# Nanobody substitutions against a ribonuclease P protein

The target is the ribonuclease P protein component of Shewanella amazonensis.

Target sequence: MTSYTFTRELRLLTPAQFQAVFTNPVKASSAEITLLATPNTQEHPRVGLTVPKKQVKRAHDRNRVKRVIRESFRMHQHDLPSLDIVVLVRKGVMDLENPELHKLVDKLWRKLSRRFNG

Starting nanobody, numbered sequentially along the chain: QVQLVESGGGMVQPGGSLRLSCAASGFTDDIFLMSWVRRAPGKGPEWVSTIMVAGGEINYADSVKGRFTISRDNAKNTLYLQMNSLKPEDTALYYCAALDYDSGHPHWGQGTQVTVSS

Co-folded model of the target and the binder:
């Protein structure tokens, strides 16, 4: 309960898991990032990250974005509802430095939680 | 405007084969994943198969494993479903679905009918 480690159980890994989120998702978004989510039965949230290769061509850049989002998720893992969450990253994310990106994602977790509970 | 147009459906005897196509047009951004979903008479939607566009990772529903093959022509933005060893229970309206990074919701085609009967 007190661990903030980003364990494998917190990940969406398969196409089937990703597809399941898209049937009837709750959405929270900005110009740079869209969250899509559906309730799960895991008693904790899970996250799947996607960064488009055509729009974010360098692997270094894709890894930076993924790392910041994962860090934000692991710090909220005990505050989020039990949702399977897909993170769709858009090209505009490259205009954000790490602190700005972190703040944006933190805001989106809260927005998602409100929409799920509202 | 985004469009998904399915084709290739028809009537076939048990044990037969069909190849479905789904032509995707109007997408201004990357397609993240594409899926086949079917709806049999009197039933809700049943997921068939998904392909992740960037990595090419594929999953199938247990009911179709070994009989159906999903594939995609990236140059034409066309999704395929090769259906072999067809059974009466495969009778359904088959829909193509695609999720892009831009819209944050799945796009659906109108479906193509597959009927497997003696």
């Amino acid at each position: 309960m007190t661990s903030y480690t980003f364990t494998r159980e917190l990940r969406l890994l398969t196409p089937a898991q990703f597809q399941a989120v898209f049937t009837n998702p709750v959405k929270a978004s900005s110009a740079e990032i869209t969250l899509l989510a559906t309730p799960n039965t895991q008693e904790h949230p899970r996250v799947g990250l996607t960064v488009p290769k055509k729009q974010v061509k360098r692997a270094h850049d894709r890894n930076r974005v993924k790392r910041v989002i994962r860090e934000s998720f692991r710090m909220h893992q005990h505050d989020l509802p039990s949702l399977d969450i897909v993170v769709l990253v858009r090209k505009g994310v490259m205009d954000l430095e790490n602190p700005e990106l972190h703040k944006l994602v933190d805001k989106l977790w809260r927005k998602l939680s409100r929409r799920f509970n509202g | 405007q985004v469009q998904l147009v399915e084709s290739g459906g028809g009537m076939v005897q048990p044990g037969g084969s069909l190849r479905l196509s789904c032509a995707a047009s109007g997408f201004t951004d990357d397609i993240f994943l594409m899926s086949w979903v079917r709806r049999a008479p009197g039933k809700g939607p049943e997921w068939v198969s998904t392909i992740m566009v960037a990595g090419g990772e594929i999953n199938y529903a247990d009911s179709v494993k070994g009989r159906f093959t999903i594939s995609r022509d990236n140059a034409k933005n066309t999704l395929y479903l090769q259906m072999n060893s067809l059974k009466p229970e495969d009778t359904a309206l088959y829909y193509c679905a695609a999720l892009d990074y831009d819209s944050g919701h799945p796009h659906w085609g109108q479906g193509t009918q597959v009927t497997v009967s003696s």

All structures and outcomes here come from computational prediction, not from measurement.

## Variant 1: D to K at position 100

D100, in the binder's CDR3, only grazes target L88. What does reversing its charge do?

Result: Predicted affinity decreases, and D100 stays. The model cannot place this variant reliably; lysine may be unwelcome on a target already rich in positive charge.

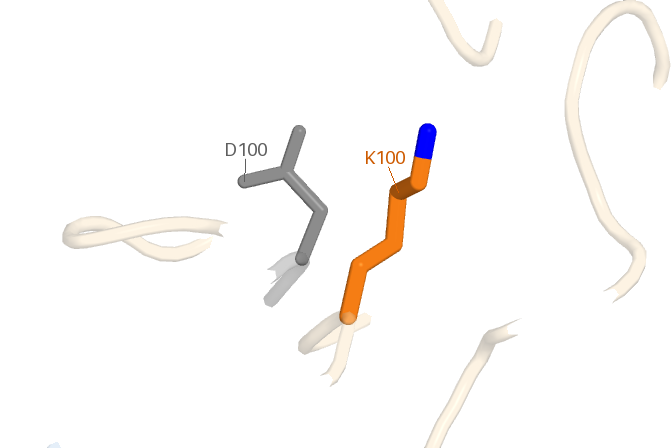
D to K at position 100, old side chain gray and new orange; target residues, blue in close-ups, are too distant to appear here. Only one of the repeated predictions is pictured each time, with dashes for its possible hydrogen bonds; only those that persist from model to model count as bonds in the text.

## Variant 2: P to Q at position 106

P106 in CDR3 makes marginal contact with target F22. How does glutamine compare?

Result: It comes out ahead in the prediction and becomes the running best. Q106 hydrogen-bonds to target Q19, which proline's side chain cannot do, and this probably helps. Binder L33 also gains contact with Q19, while binder Y101 meets target Q55 and bonds to the target's T50 backbone.

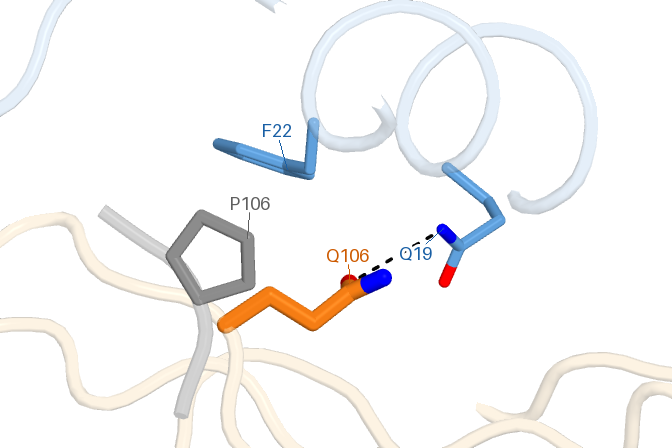
P to Q at position 106, with target Q19 and F22.

## Variant 3: Y to M at position 101

Y101 in CDR3 hydrogen-bonds to the target backbone at T50 and V89 and lies against P52, Q55 and L88. Can methionine stand in?

Result: Predicted affinity decreases sharply, so Y101 stays. No dependable pose emerges, plausibly because methionine has neither the flat ring for packing nor the hydroxyl for hydrogen bonding.

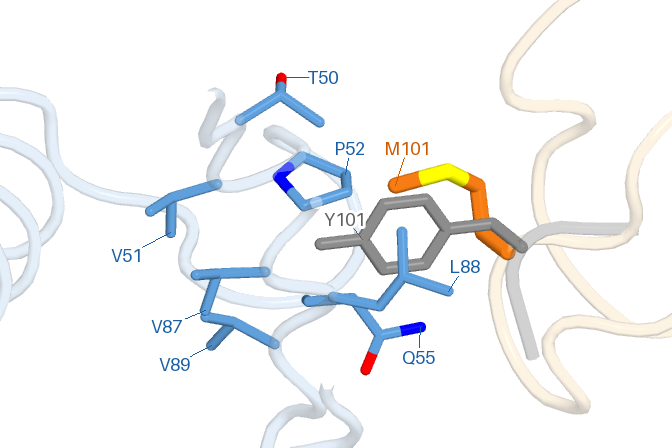
Y to M at position 101, with target T50, P52, Q55, L88 and V89.

## Variant 4: E to F at position 57

E57 in CDR2 rests on target P15. What happens with an aromatic ring here?

Result: The variant falls far behind in the prediction and is dropped. Its placement is uncertain, so contacts offer no explanation, though the site may prefer a flexible, polar residue.

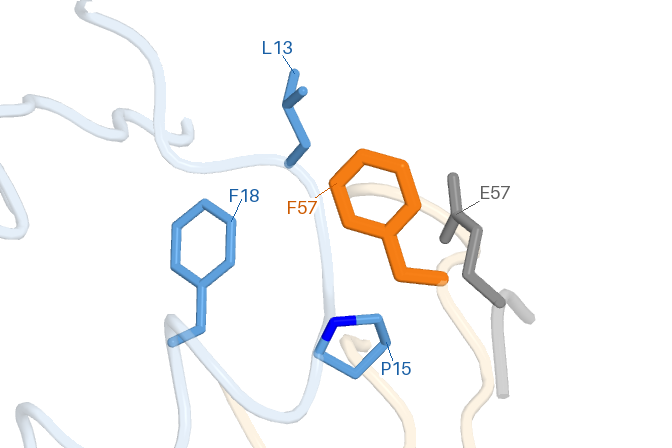
E to F at position 57, with target L13, P15 and F18.

## Variant 5: L to K at position 99

L99 in CDR3 sits against target F22. How does lysine fare there?

Result: A large decrease in predicted affinity leaves the running best unchanged. The model finds no convincing complex, probably because burying a charge against phenylalanine is costly.

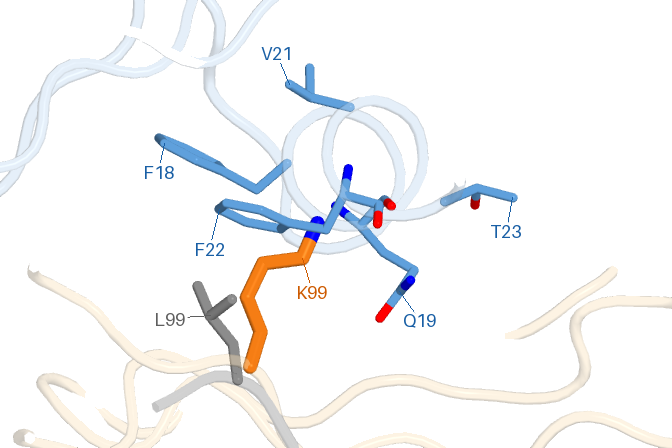
L to K at position 99, overlaid on the earlier design's pose, with target F18, Q19 and F22.

## Variant 6: D to S at position 30

D30 in CDR1 brushes target K54. What follows from making it small and neutral?

Result: Predicted affinity increases, and S30 joins the running best. Serine also just brushes K54, but that lysine's salt bridge moves from binder D29 to binder D102. Removing a nearby negative charge may favor this pairing.

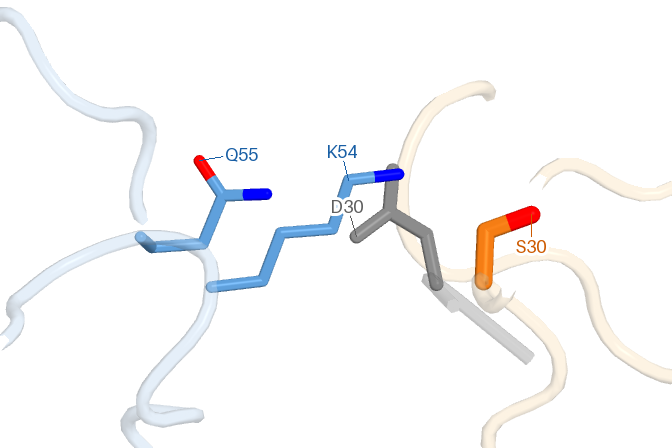
D to S at position 30, with target K54 and Q55.

## Variant 7: S to H at position 35

S35 in CDR1 hydrogen-bonds to target Q19. Does histidine suit this spot?

Result: Histidine comes out behind in the prediction, and S35 remains. H35 presses against Q19 without the hydrogen bond, binder Q106 loses its bond to Q19, and binder L33 leaves target F22. The ring likely crowds its neighbors.

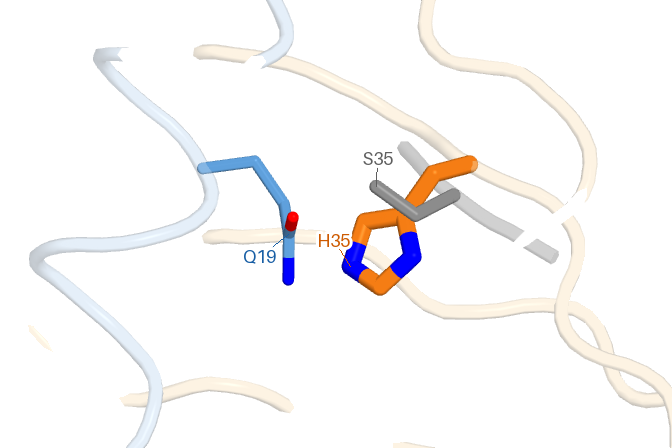
S to H at position 35, with target Q19.

## Variant 8: H to W at position 105

H105 in CDR3 has no persistent contact with the target. Does tryptophan make a difference?

Result: Predicted affinity decreases greatly, and the substitution is discarded. W105 finds no steady partner either, while the backbone bond from binder T28 to target K54 disappears, as does binder L33's contact with target Q19. Its bulk may disturb the loop's position.

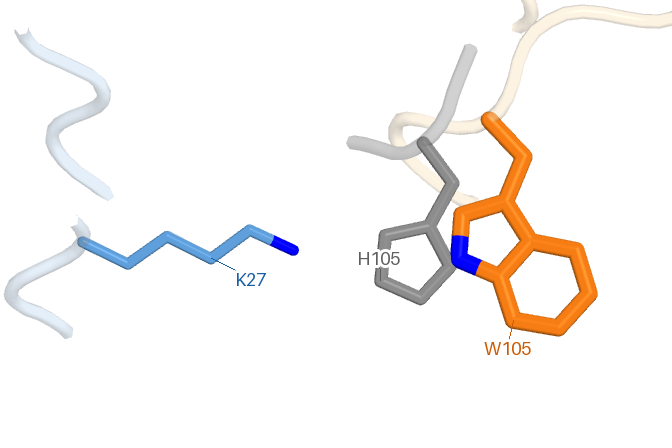
H to W at position 105, with target K27.

## Variant 9: L to R at position 33

L33 in CDR1 nestles against F18, Q19 and F22 on a target helix. What does arginine do here?

Result: It lands far behind the running best in the prediction, with no reliable pose. A long, charged side chain probably fits poorly on this largely aromatic patch.

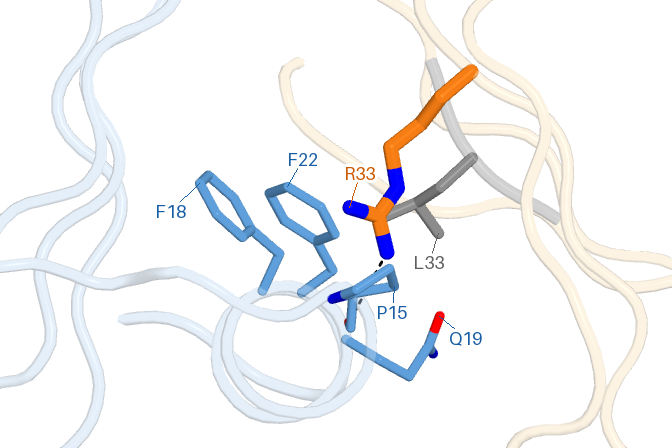
L to R at position 33, with target P15, F18, Q19 and F22.

## Variant 10: Y to R at position 101

Binder Y101 touches target T50, P52, Q55 and L88 and bonds to the T50 and V89 backbone. Can arginine, with its flat, hydrogen-bonding tip, take over?

Result: Predicted affinity decreases steeply, and Y101 is retained. R101 keeps only the P52 contact. The binder's S103 backbone gains a bond to target K27, but binder T28 loses target K54, and binder D102 loses both K54 and Q55. Arginine apparently cannot reproduce the ring's fit.

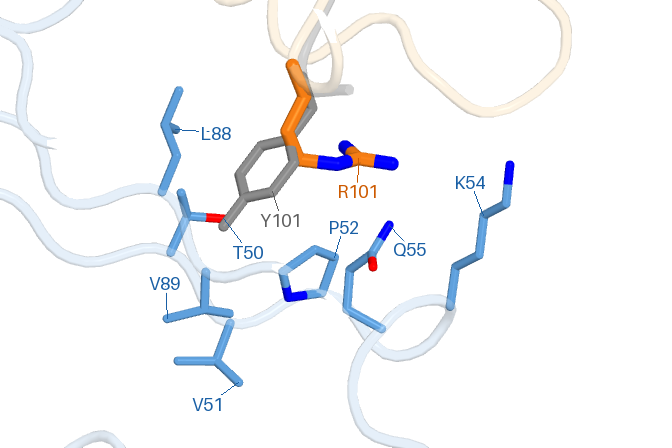
Y to R at position 101, with target T50, P52, K54, Q55 and L88.

## Variant 11: H to T at position 105

Binder H105 lacks a steady target partner. What if it shrinks to threonine?

Result: Predicted affinity is essentially unchanged, and the running best keeps H105. T105 makes no lasting contact either, suggesting that the position contributes little directly, although tryptophan's bulk is poorly tolerated.

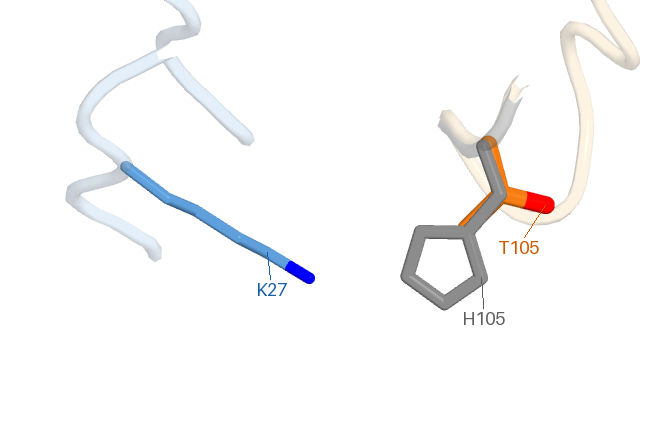
H to T at position 105, with target K27.

## Variant 12: E to V at position 57

Binder E57 lies against target P15. How does a compact hydrophobic residue compare?

Result: Valine comes out behind in the prediction, so E57 stays. V57 still touches P15, and the contacts do not explain the decrease. Together with phenylalanine, it hints that glutamate's charge or polarity matters.

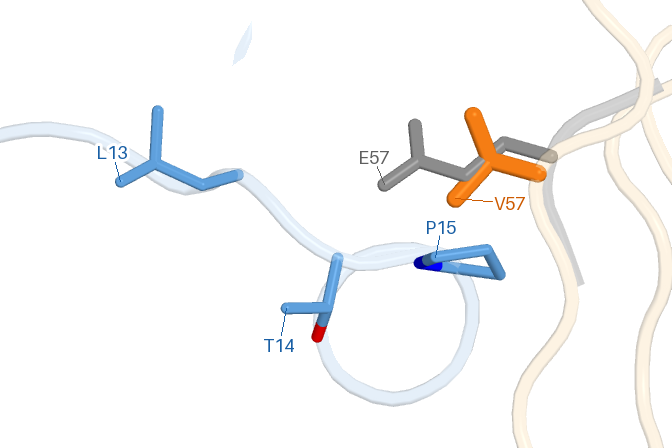
E to V at position 57, with target L13, T14 and P15.

## Variant 13: S to D at position 35

Binder S35 shares a hydrogen bond with target Q19. Can aspartate, a good acceptor, fill that role?

Result: Predicted affinity decreases sharply, and S35 is kept. The model settles on no trustworthy pose, perhaps because this site is too confined for a charged group.

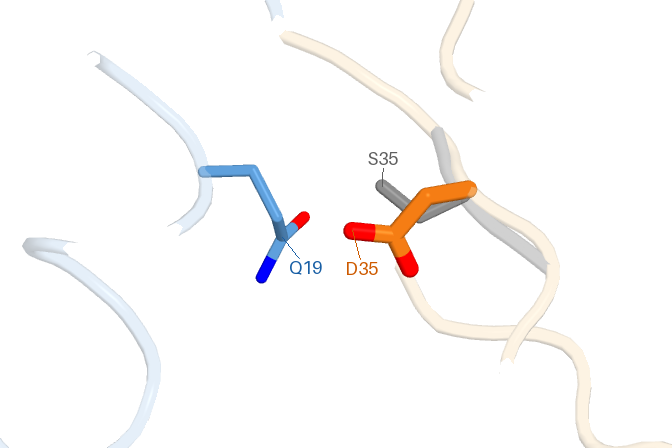
S to D at position 35, overlaid on the earlier design's pose, with target Q19.

## Variant 14: Y to Q at position 101

Binder Y101 combines bonds to the target's T50 and V89 backbone with packing against T50, P52, Q55 and L88. How does glutamine perform?

Result: The prediction puts it far behind, and tyrosine stays. Q101 preserves the V89 bond and touches P52 and L88, but loses T50 and Q55. Binder D29 gains contact with target K54 and the binder's S103 backbone bonds to target K27, while binder D102 loses its salt bridge. Hydrogen bonding without the ring seems insufficient.

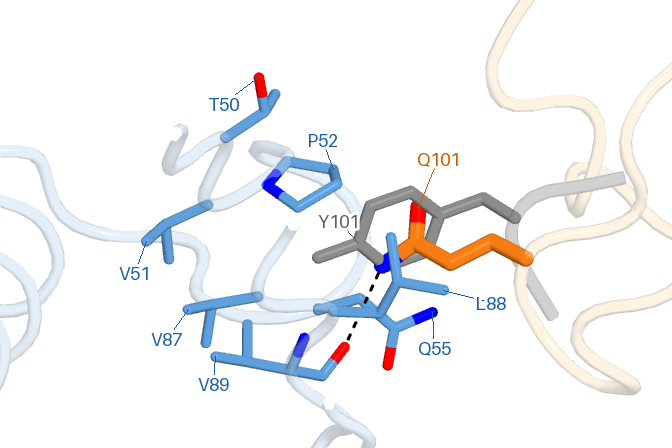
Y to Q at position 101, with target T50, P52, Q55, L88 and V89.

## Variant 15: Q to L at position 106

Binder Q106 hydrogen-bonds to target Q19. What does a nonpolar residue of similar size do?

Result: Predicted affinity decreases, so Q106 remains. L106 touches target P15 and Q19 but loses the hydrogen bond, and binder S35's bond to Q19 goes too. The added packing apparently does not replace a polar partner.

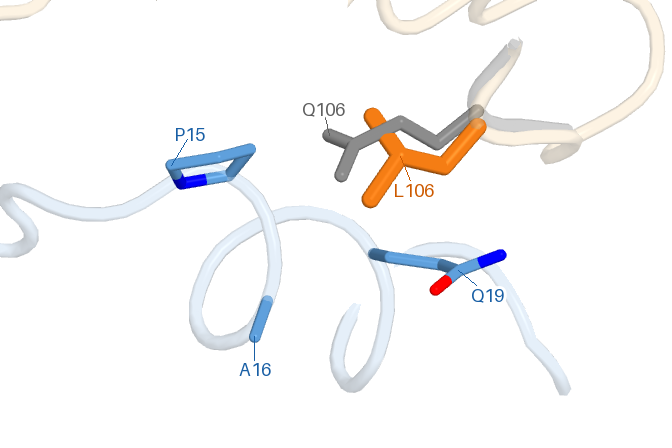
Q to L at position 106, with the old binder overlaid on the new pose and target P15, A16 and Q19.

## Variant 16: S to W at position 30

Binder S30 lightly touches target K54. What comes of a much larger side chain?

Result: Tryptophan comes out behind in the prediction and is not kept. W30 lies against target P52 and K54, but K54 loses its backbone bond with binder T28 and its salt bridge with binder D102. Those polar links probably outweigh the new packing.

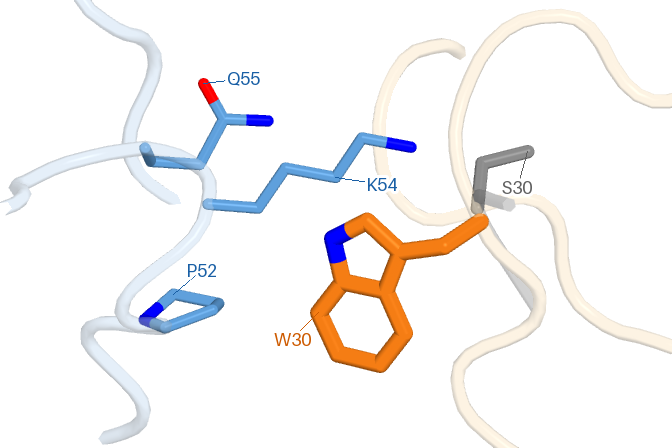
S to W at position 30, with target P52, K54 and Q55.

## Variant 17: Q to P at position 106

Binder Q106 bonds to target Q19. With S30 now present, what does restoring proline do?

Result: Predicted affinity decreases greatly, and Q106 stays. The complex cannot be modelled with confidence. Losing the Q19 bond fits the direction of the change, but does not explain why it exceeds the earlier gain.

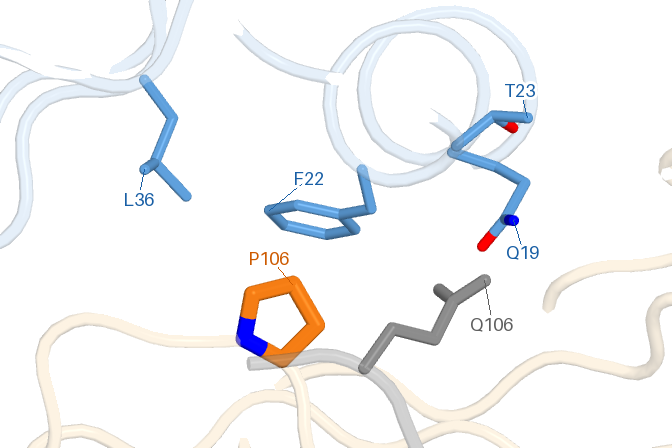
Q to P at position 106, with target Q19, F22, T23 and L36.

## Variant 18: L to V at position 99

Binder L99 leans on target F22. How does a shorter hydrophobic residue fare?

Result: Predicted affinity increases, making this the running best. V99 keeps the F22 contact, and target Q19 gains contact with binder framework residue W47 while losing its bond to binder S35. The smaller side chain may let the target helix settle more comfortably.

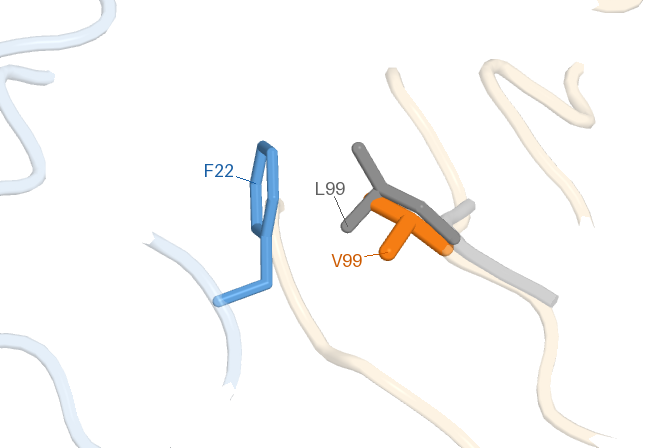
L to V at position 99, with target F22.

## The overall best design

The best design carries D to S at position 30, L to V at position 99 and P to Q at position 106. It comes out far ahead of the start in the prediction, with a confidently modelled interface.

Final sequence: QVQLVESGGGMVQPGGSLRLSCAASGFTDSIFLMSWVRRAPGKGPEWVSTIMVAGGEINYADSVKGRFTISRDNAKNTLYLQMNSLKPEDTALYYCAAVDYDSGHQHWGQGTQVTVSS

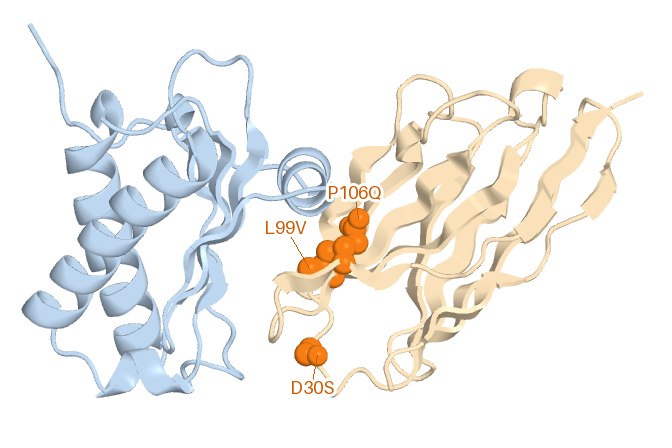
The final complex, target pale blue and binder pale orange, with side chains that differ from the start as orange spheres.

## What this target wants from a binder

The predictions favor hydrophobic side chains against the target's helical F18 and F22, supplied by binder F32, L33, M52 and V99, with valine preferred to leucine at 99. Binder W47, T50, E57 and N59 cover the neighboring P15, A16 and Q19. Around target Q19, the preferred pairing is a hydrogen-bonding glutamine at binder position 106 and a small, neutral serine at 35, whose own hydrogen bond appears dispensable.

On the target's loop and strand surface around T50, P52 and V89, the predictions strongly favor binder Y101, which offers both ring packing and bonds to the backbone. Nearby, binder D102 and the T28 backbone hold target K54, an arrangement best served by serine at binder position 30.

In the binder, the predictions disfavor positive charge at 33, 99 and 100, each tested replacement of Y101, histidine or aspartate at 35, hydrophobic replacements for E57, leucine or proline at 106, and tryptophan at 30 or 105.